Remodelling an antibody Fv against an FMN-binding domain protein

The target, an FMN-binding domain protein from the Terrabacteria group: MQVQITVSGGSISTVTAIKYPNETNQSQTISAQVIPTYEQEAVSAQSADIKLVSGATETYTGFTGSLQDAINQAEQGGS

The starting Fv: VH: EVQLVESGGGLVQPGGSLRLSCVASGFTFSDYHMNWVRQAPGKGLEWLSYISLGGGFIYYADSVKGRFTISRDNAKNSMYLQMNSLRAEDTAVYYCVRKQGGFRRGSGGHGLGSWGQGTLVTVSS VL: DIVMTQSPLSLPVTPGEPASISCRSSQSFLNLNPTFLDWYLQKPGQSPQLLIYLVSKRASGVPDRFSGSGSGTDFTLKISRVEAEDVGVYYCMQRHENPTFGQGTRLEIK

In silico complex, binder last:
């Protein structure tokens, strides 16, 4: 899972999952259903503090971890 | 300074309704996710509900889902909890809670950082 | 719901000595990064206040004698030297799902 953020005006303006588990049709369907919600929730929260959706634990784990890494990089570079 | 002031608590009979209000000051209210948390007398803390900046994300504890409705009015710096079908087990102090800041804006991510003084709701025959 | 279980429920301490409070979750947070596990203090007659967030990060204004640690199902709040102002009830909380608090640990001076 790779997540990118864009920062504009001192805040996160977009959160985008670039690559997520996984390449199979079934797993791709589950990820496609929850990722837009996680992306929108992350922008609203300005953080990786988003709600785990039942049945999507693997996607949640990958998304929040990658998002936190992106946030950490942005905070280090923006100091 | 951050201030959260709850009101609307009182005595109500089982099956009744109350509407709680929380008025915020000292920060840009529309930039923060808001929560309701309650504490029954002599008991621990129970999270009840959460509302995002514009209300796009709303969550409820199972114990209150379908009976309580959270809302906010950002123009009035206010959050509300409409409580219907009240039960004796809903007797508690109700806290308005601001989630502590995240990336540069102070919006959520760092926990429940600011709490009001609470308003008492008593549900009794 | 994820159940958070604290121990001990009552913790009398001598001023100047260390204290340790345990919090155990019914579901493992292993491999969750960040780990949304917080600690709150409710002093007598006051509203709760945030002490520690993300397992180990101190909230603004919290003295460095407070520290948090843990992973998986086991989390610990430590006070290196208890002071009289530390009296109150300590709660852990998870916020991965609908937030749930532990039942509380009452810290008292003895």
């Amino acid at each position: 899972m790779q997540v990118q953020i864009t920062v504009s005006g001192g805040s996160i303006s977009t959160v985008t999952a670039i690559k997520y588990p996984n390449e199979t049709n079934q797993s791709q369907t589950i990820s496609a259903q929850v990722i837009p919600t996680y992306e929108q929730e992350a922008v609203s929260a300005q953080s990786a503090d988003i709600k785990l959706v039942s049945g999507a634990t693997e996607t949640y784990t990958g998304f929040t971890g990658s998002l936190q890494d992106a946030i950490n990089q942005a905070e280090q570079g923006g100091s | 300074e951050v201030q959260l002031v709850e009101s609307g608590g009182g005595l109500v009979q089982p099956g009744g309704s109350l509407r709680l209000s929380c008025v915020a000051s000292g920060f840009t209210f529309s930039d923060y996710h808001m929560n309701w948390v309650r504490q029954a007398p002599g008991k621990g803390l129970e999270w009840l509900s959460y509302i995002s900046l514009g209300g796009g994300f709303i969550y409820y504890a199972d114990s209150v889902k379908g009976r309580f409705t959270i809302s906010r009015d950002n123009a009035k710096n206010s959050m509300y909890l409409q409580m219907n079908s009240l039960r004796a087990e809903d007797t508690a102090v109700y806290y308005c809670v601001r989630k502590q800041g995240g990336f540069r804006r102070g919006s959520g991510g760092h926990g429940l950082g600011s709490w009001g003084q609470g308003t008492l709701v008593t549900v009794s025959s | 719901d994820i159940v958070m279980t604290q121990s001990p429920l009552s913790l009398p301490v001598t001023p100047g000595e260390p204290a340790s409070i345990s919090c155990r979750s019914s579901q493992s947070f292993l491999n969750l990064n960040p780990t949304f596990l917080d600690w709150y203090l409710q002093k007598p007659g006051q509203s709760p206040q945030l002490l520690i967030y993300l397992v180990s990060k101190r909230a603004s204004g919290v003295p460095d004698r407070f520290s948090g640690s843990g992973s998986g199902t086991d989390f610990t709040l430590k006070i290196s030297r208890v002071e009289a102002e530390d009296v109150g009830v300590y709660y852990c909380m998870q916020r991965h799902e609908n937030p749930t608090f532990g039942q509380g640990t009452r810290l008292e001076i003895k």

The site comprised two helical stretches of the target, the loop between them (Q46 to L52), and a strand region around V7 and I12. Heavy-chain CDRs H1 and H2 met the helix bearing E41 and S44, CDR-H3 reached toward the strands, and light-chain CDR-L1 lay along the helix from Y60 to Q68. Target D49, in the loop, formed salt bridges with heavy-chain K99 and light-chain R95.

Numbering runs sequentially along each chain, without an antibody scheme. All structures and effects on binding were computed, and none was measured. Each round altered the template, meaning the best design up to that point.

With heavy-chain G102E, the Fv was expected to bind far less tightly. G102, in CDR-H3, had only grazed target Q46, and the variant could not be placed reliably. Glycine permits tight turns and takes little room, so glutamate may have distorted or crowded the loop.

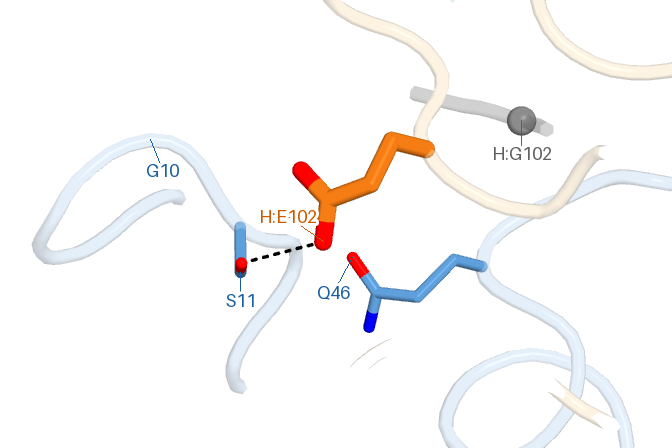
Heavy-chain G102E near target G10, S11 and Q46, with the old side chain gray, the new one orange and target residues blue. These views use one predicted model apiece and draw its polar contacts as dashes; the text goes by what most predictions agree on, which may be fewer bonds.

Heavy-chain R105K + light-chain F36Y appeared highly detrimental to predicted binding. R105 had brushed target S11 and Q46, while F36, in CDR-L1, had rested against A48 and D49. Both replacements were conservative, yet no dependable complex emerged, and neither could be blamed individually.

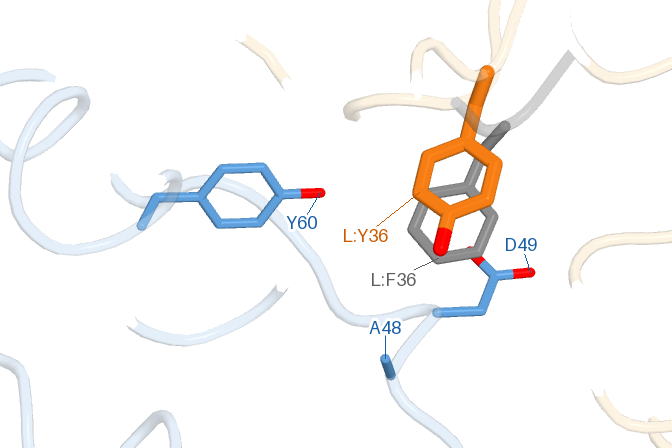
Light-chain F36Y beside target A48, D49 and Y60.

With heavy-chain G109H + light-chain F36I in place, the modelled Fv fell far short of the template. G109 had lain just within reach of target S47 and D49. The pair added bulk beside that loop and removed the aromatic ring lying against it. Either could have mattered, but the binding position was too uncertain to tell.

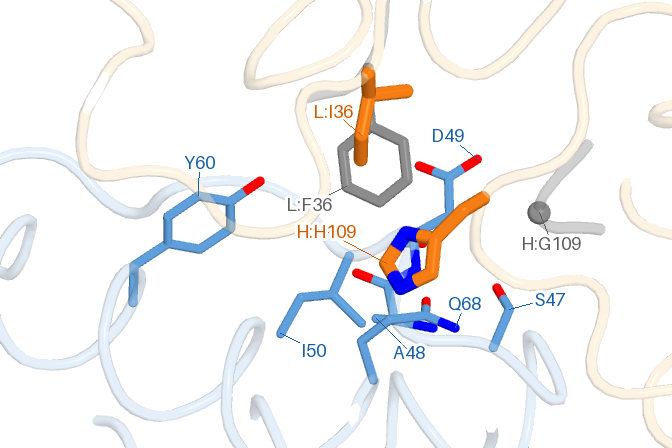
Heavy-chain G109H + light-chain F36I, overlaid on the template's pose near target S47, A48 and D49.

Grafting heavy-chain G108M + light-chain P34T onto the template greatly loosened its predicted grip. G108 had skimmed target S47, and P34 had nestled against A48, T64 and Q68. No trustworthy arrangement was found. Losing either a glycine or a proline could have reshaped a CDR.

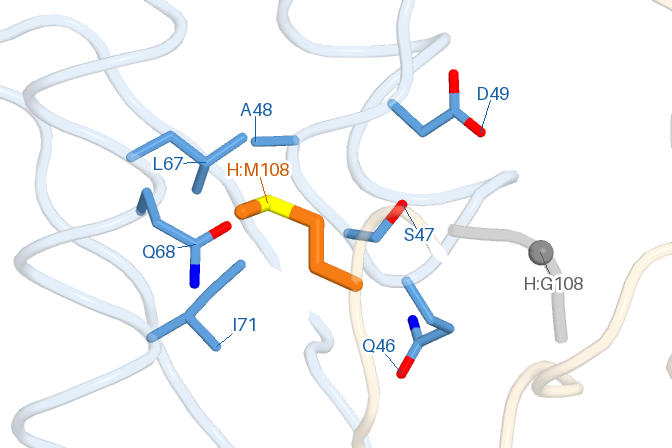
Heavy-chain G108M, overlaid on the template's pose near target S47, A48 and Q68.

The computed effect of heavy-chain R104N was strongly negative. The arginine, in CDR-H3, had leaned on target G10 and hydrogen-bonded to the backbone of A74. Asparagine was probably too short to do the same, although the variant had no settled pose in which to check.

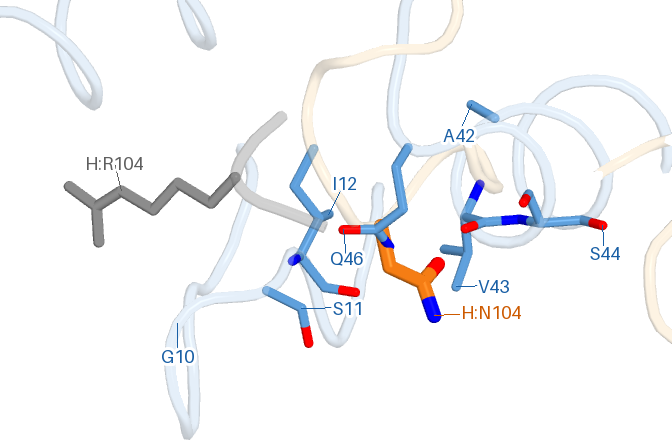
Heavy-chain R104N, overlaid on the template's pose near target G10, S11 and I12.

With light-chain P34F, binding was expected to be much weaker. The compact proline had fitted between target A48 and the helix at T64 and Q68, and the variant could not be positioned with confidence. Phenylalanine kept the nonpolar character, which suggested that size or backbone restraint mattered here.

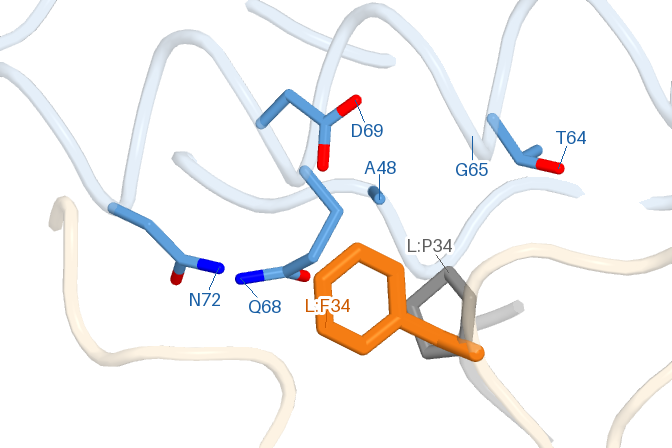
Light-chain P34F, overlaid on the template's pose near target A48, T64 and Q68.

Light-chain F29L + E97S appeared very damaging to modelled binding. F29 had made no persistent contact with the target, whereas E97, in CDR-L3, had lain against L52. Serine might have given up that contact, or leucine might have altered the support for CDR-L1. Without a credible complex, the cause stayed open.

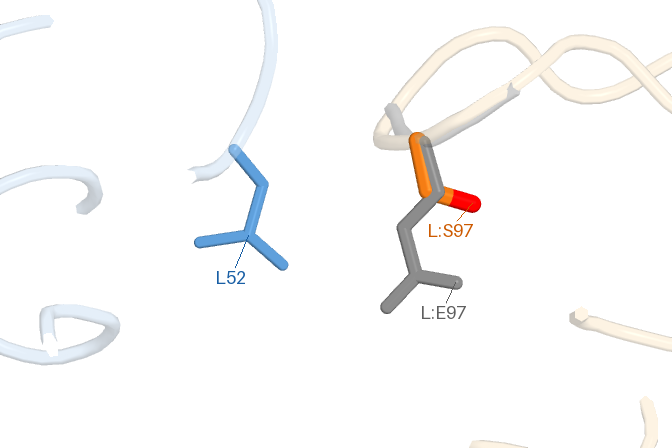
Light-chain E97S, overlaid on the template's pose beside target L52.

With heavy-chain H33N + S107G in place, the Fv was predicted to outbind the template, and it became the new one. H33, in CDR-H1, had touched target S44 and A45 and hydrogen-bonded to the side chain and backbone of S44. The smaller asparagine stayed against A45 and bonded to its backbone instead. Heavy-chain S52 took up packing and hydrogen bonding with S44, and heavy-chain L53 reached A45, as though CDR-H2 had been allowed closer.

Heavy-chain G107 just grazed target E75, where serine had made no lasting contact. Heavy-chain R104 lost its packing against G10, and light-chain P34 its packing against A48. The clearest gains surrounded position 33, but the credit belonged to the pair.

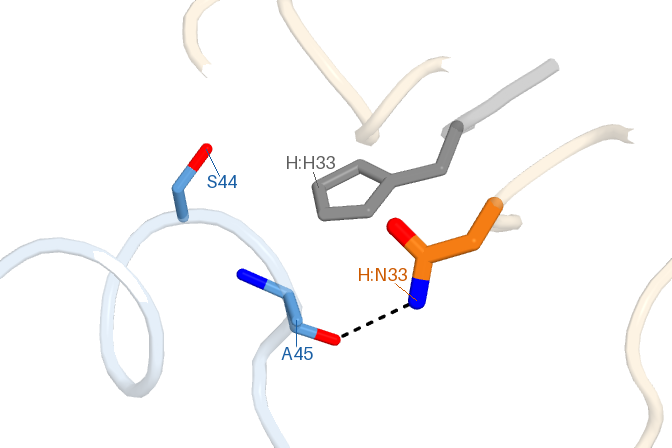
Heavy-chain H33N beside target S44 and A45.

Grafting heavy-chain F103R + light-chain F36R onto the template loosened its computed hold. F103 had sat among target V7, S11, I12, Q46, A74 and E75, with a backbone-to-backbone hydrogen bond to Q46. Arginine bonded to S11 and still touched Q46, but gave up the rest, including the nonpolar residues.

Light-chain R36 stayed against D49, adding a salt bridge to it and a hydrogen bond to the A48 backbone. Meanwhile, heavy-chain R104 lost its backbone bond to E75, light-chain N33 its bond to G65, and light-chain P34 its contact with T64. The new polar interactions apparently did not repay these losses.

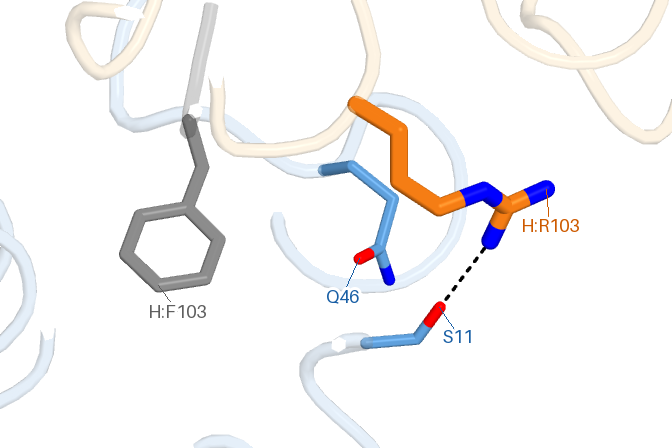
Heavy-chain F103R beside target S11 and Q46, with the template overlaid on the variant's pose.

The predicted effect of light-chain P34N was sharply negative. Proline had still been lying against target T64 and Q68, and asparagine left the placement of the Fv unresolved. A small polar residue had now fared as poorly as a large aromatic one, pointing to proline's particular shape and rigidity.

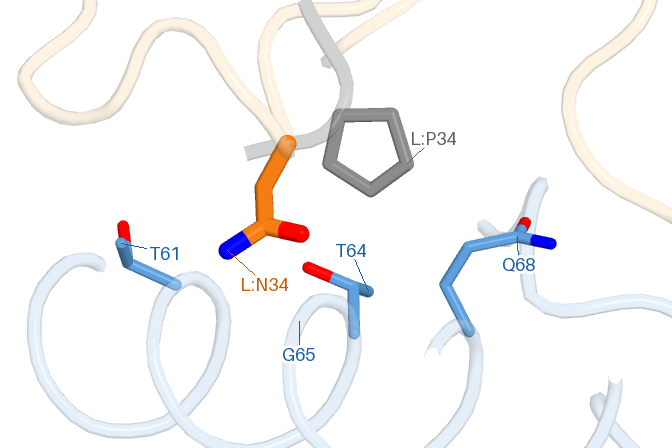
Light-chain P34N near target T61, T64, G65 and Q68.

With light-chain L32Y, the Fv was expected to bind more tightly, and the replacement was carried forward. Leucine, in CDR-L1, had covered target Y60 and T61. Tyrosine kept both and extended to T57, a helical turn away, while light-chain H96 gained packing against Y60. The broader ring seemed to cover this helix face more fully, with no new hydrogen bond involved.

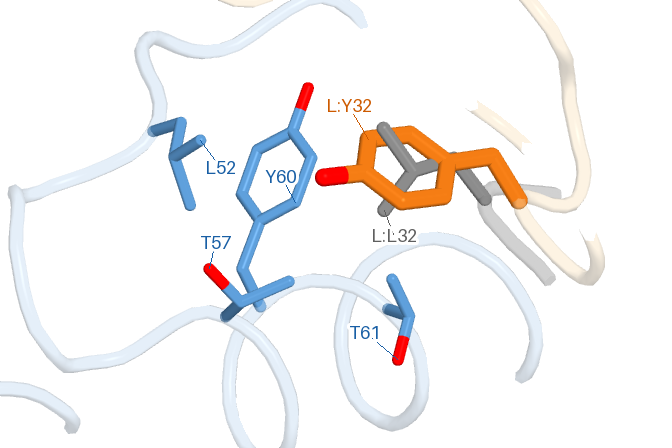
Light-chain L32Y beside target L52, T57, Y60 and T61.

Heavy-chain F103I + light-chain H96E appeared severely detrimental to computed binding. The pair removed both the ring lodged by target V7 and I12 and the CDR-L3 histidine, which had touched and hydrogen-bonded to Y60 while pairing with the L52 backbone. No reliable pose remained to separate the effects.

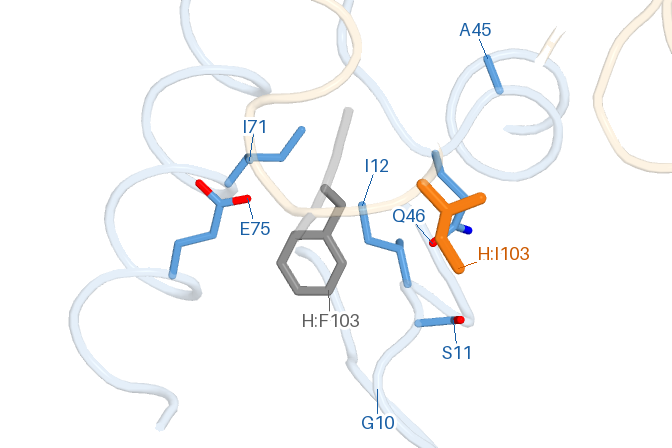
Heavy-chain F103I, overlaid on the template's pose near target I12, Q46, I71 and E75.

With light-chain N33Q in place, the Fv was predicted to roughly match the template, which was retained. Glutamine preserved the backbone-to-backbone bond with target G65 and added a backbone bond to T64. Heavy-chain F103 also reached I71, and heavy-chain R104 bonded to the A74 backbone, without evident benefit. Since this position worked through its main chain, a similar side chain was presumably easy to accept.

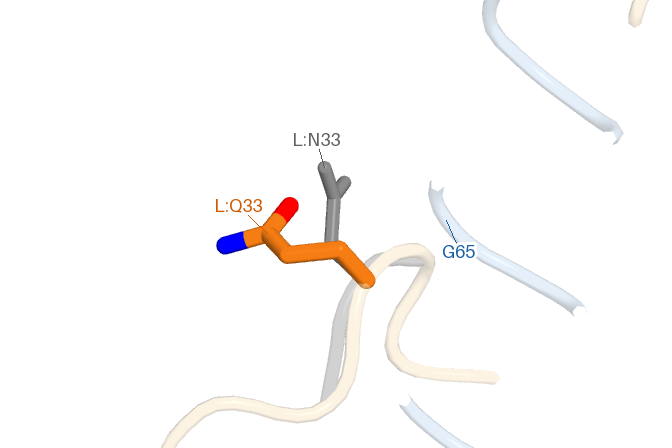
Light-chain N33Q beside target G65.

Grafting heavy-chain F103L onto the template greatly weakened its predicted grip. Leucine still touched target V7, I12 and E75, but lost S11, A74 and Q46, including the backbone bond to Q46. Heavy-chain R104 also lost its backbone bond to E75, and new packing between light-chain R95 and D49 did not compensate. Hydrophobicity alone seemed insufficient, and the large flat ring probably both filled the site and seated CDR-H3.

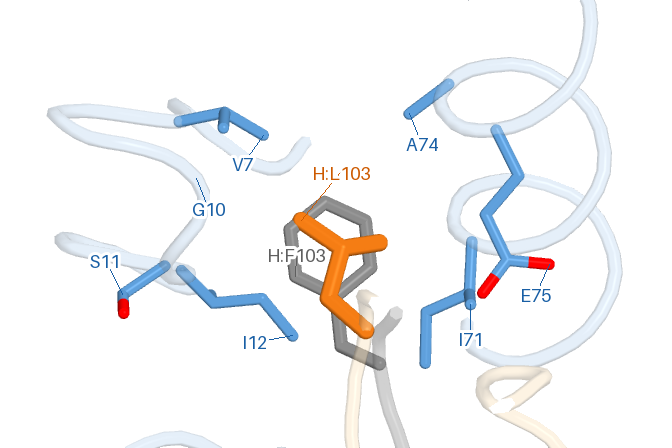
Heavy-chain F103L among target V7, S11, I12, A74 and E75.

The modelled effect of light-chain F36L was strongly negative. The ring had lain against target A48 and D49, and with leucine the complex could not be confidently modelled. This isolated the position for the first time, suggesting that phenylalanine's shape mattered beside the target loop.

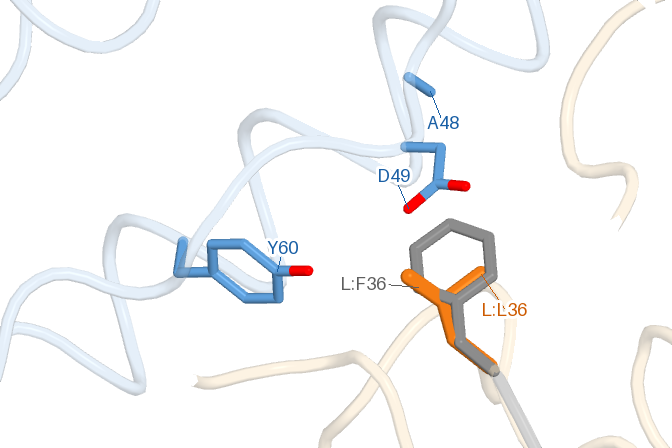
Light-chain F36L near target A48, D49 and Y60.

With heavy-chain G54D + Q100N, tighter binding was expected, and both were kept. G54, in CDR-H2, had made no sustained contact, whereas aspartate settled against target S44 and hydrogen-bonded to it as heavy-chain S52 gave up its own bond. A short carboxylate is a natural partner for a serine hydroxyl. Heavy-chain F103 gained packing against I71, and heavy-chain R105 against Q46. Position 100 had no steady target contact either way, but an indirect contribution through CDR-H3 could not be excluded.

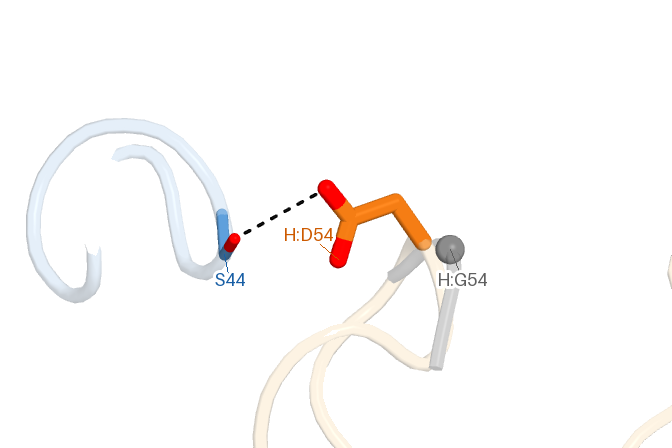
Heavy-chain G54D beside target S44.

The best design carried heavy-chain H33N + G54D + Q100N + S107G and light-chain L32Y. It was predicted to bind far better than the starting Fv, with moderate confidence in the modelled interface.

Its sequence: VH: EVQLVESGGGLVQPGGSLRLSCVASGFTFSDYNMNWVRQAPGKGLEWLSYISLDGGFIYYADSVKGRFTISRDNAKNSMYLQMNSLRAEDTAVYYCVRKNGGFRRGGGGHGLGSWGQGTLVTVSS VL: DIVMTQSPLSLPVTPGEPASISCRSSQSFLNYNPTFLDWYLQKPGQSPQLLIYLVSKRASGVPDRFSGSGSGTDFTLKISRVEAEDVGVYYCMQRHENPTFGQGTRLEIK

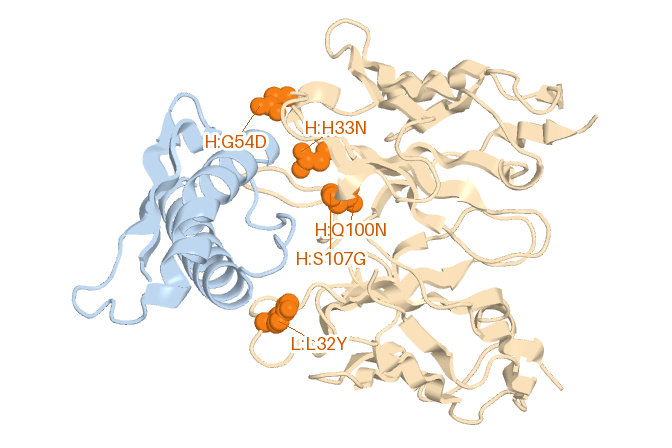
The final complex, with the target pale blue, the Fv pale orange and side chains differing from the start as orange spheres.

Overall, the predictions favored phenylalanine at heavy-chain 103 for the nonpolar patch of target V7, I12, I71 and A74, with the long arginine at heavy-chain 104 reaching the A74 backbone. On the Y60 helix they favored a broad aromatic residue at light-chain 32 and proline at 34, while 33 accepted either amide. Around target S44 and A45 they favored short polar side chains, heavy-chain N33 and D54, though each arrived with a second replacement.

At target D49, the favored arrangement kept light-chain F36 alongside the salt bridges from heavy-chain K99 and light-chain R95. Heavy-chain Y59 bonded to E41, and light-chain H96 and N98 to Y60 and K51, but none of these three, nor either salt-bridging residue, was tested alone. The predictions argued against swapping either phenylalanine for an aliphatic residue, replacing the proline, shortening heavy-chain R104, or putting glutamate at heavy-chain G102. More tentatively, they disfavored bulk at heavy-chain G108 and G109, and trading nonpolar packing for extra charge.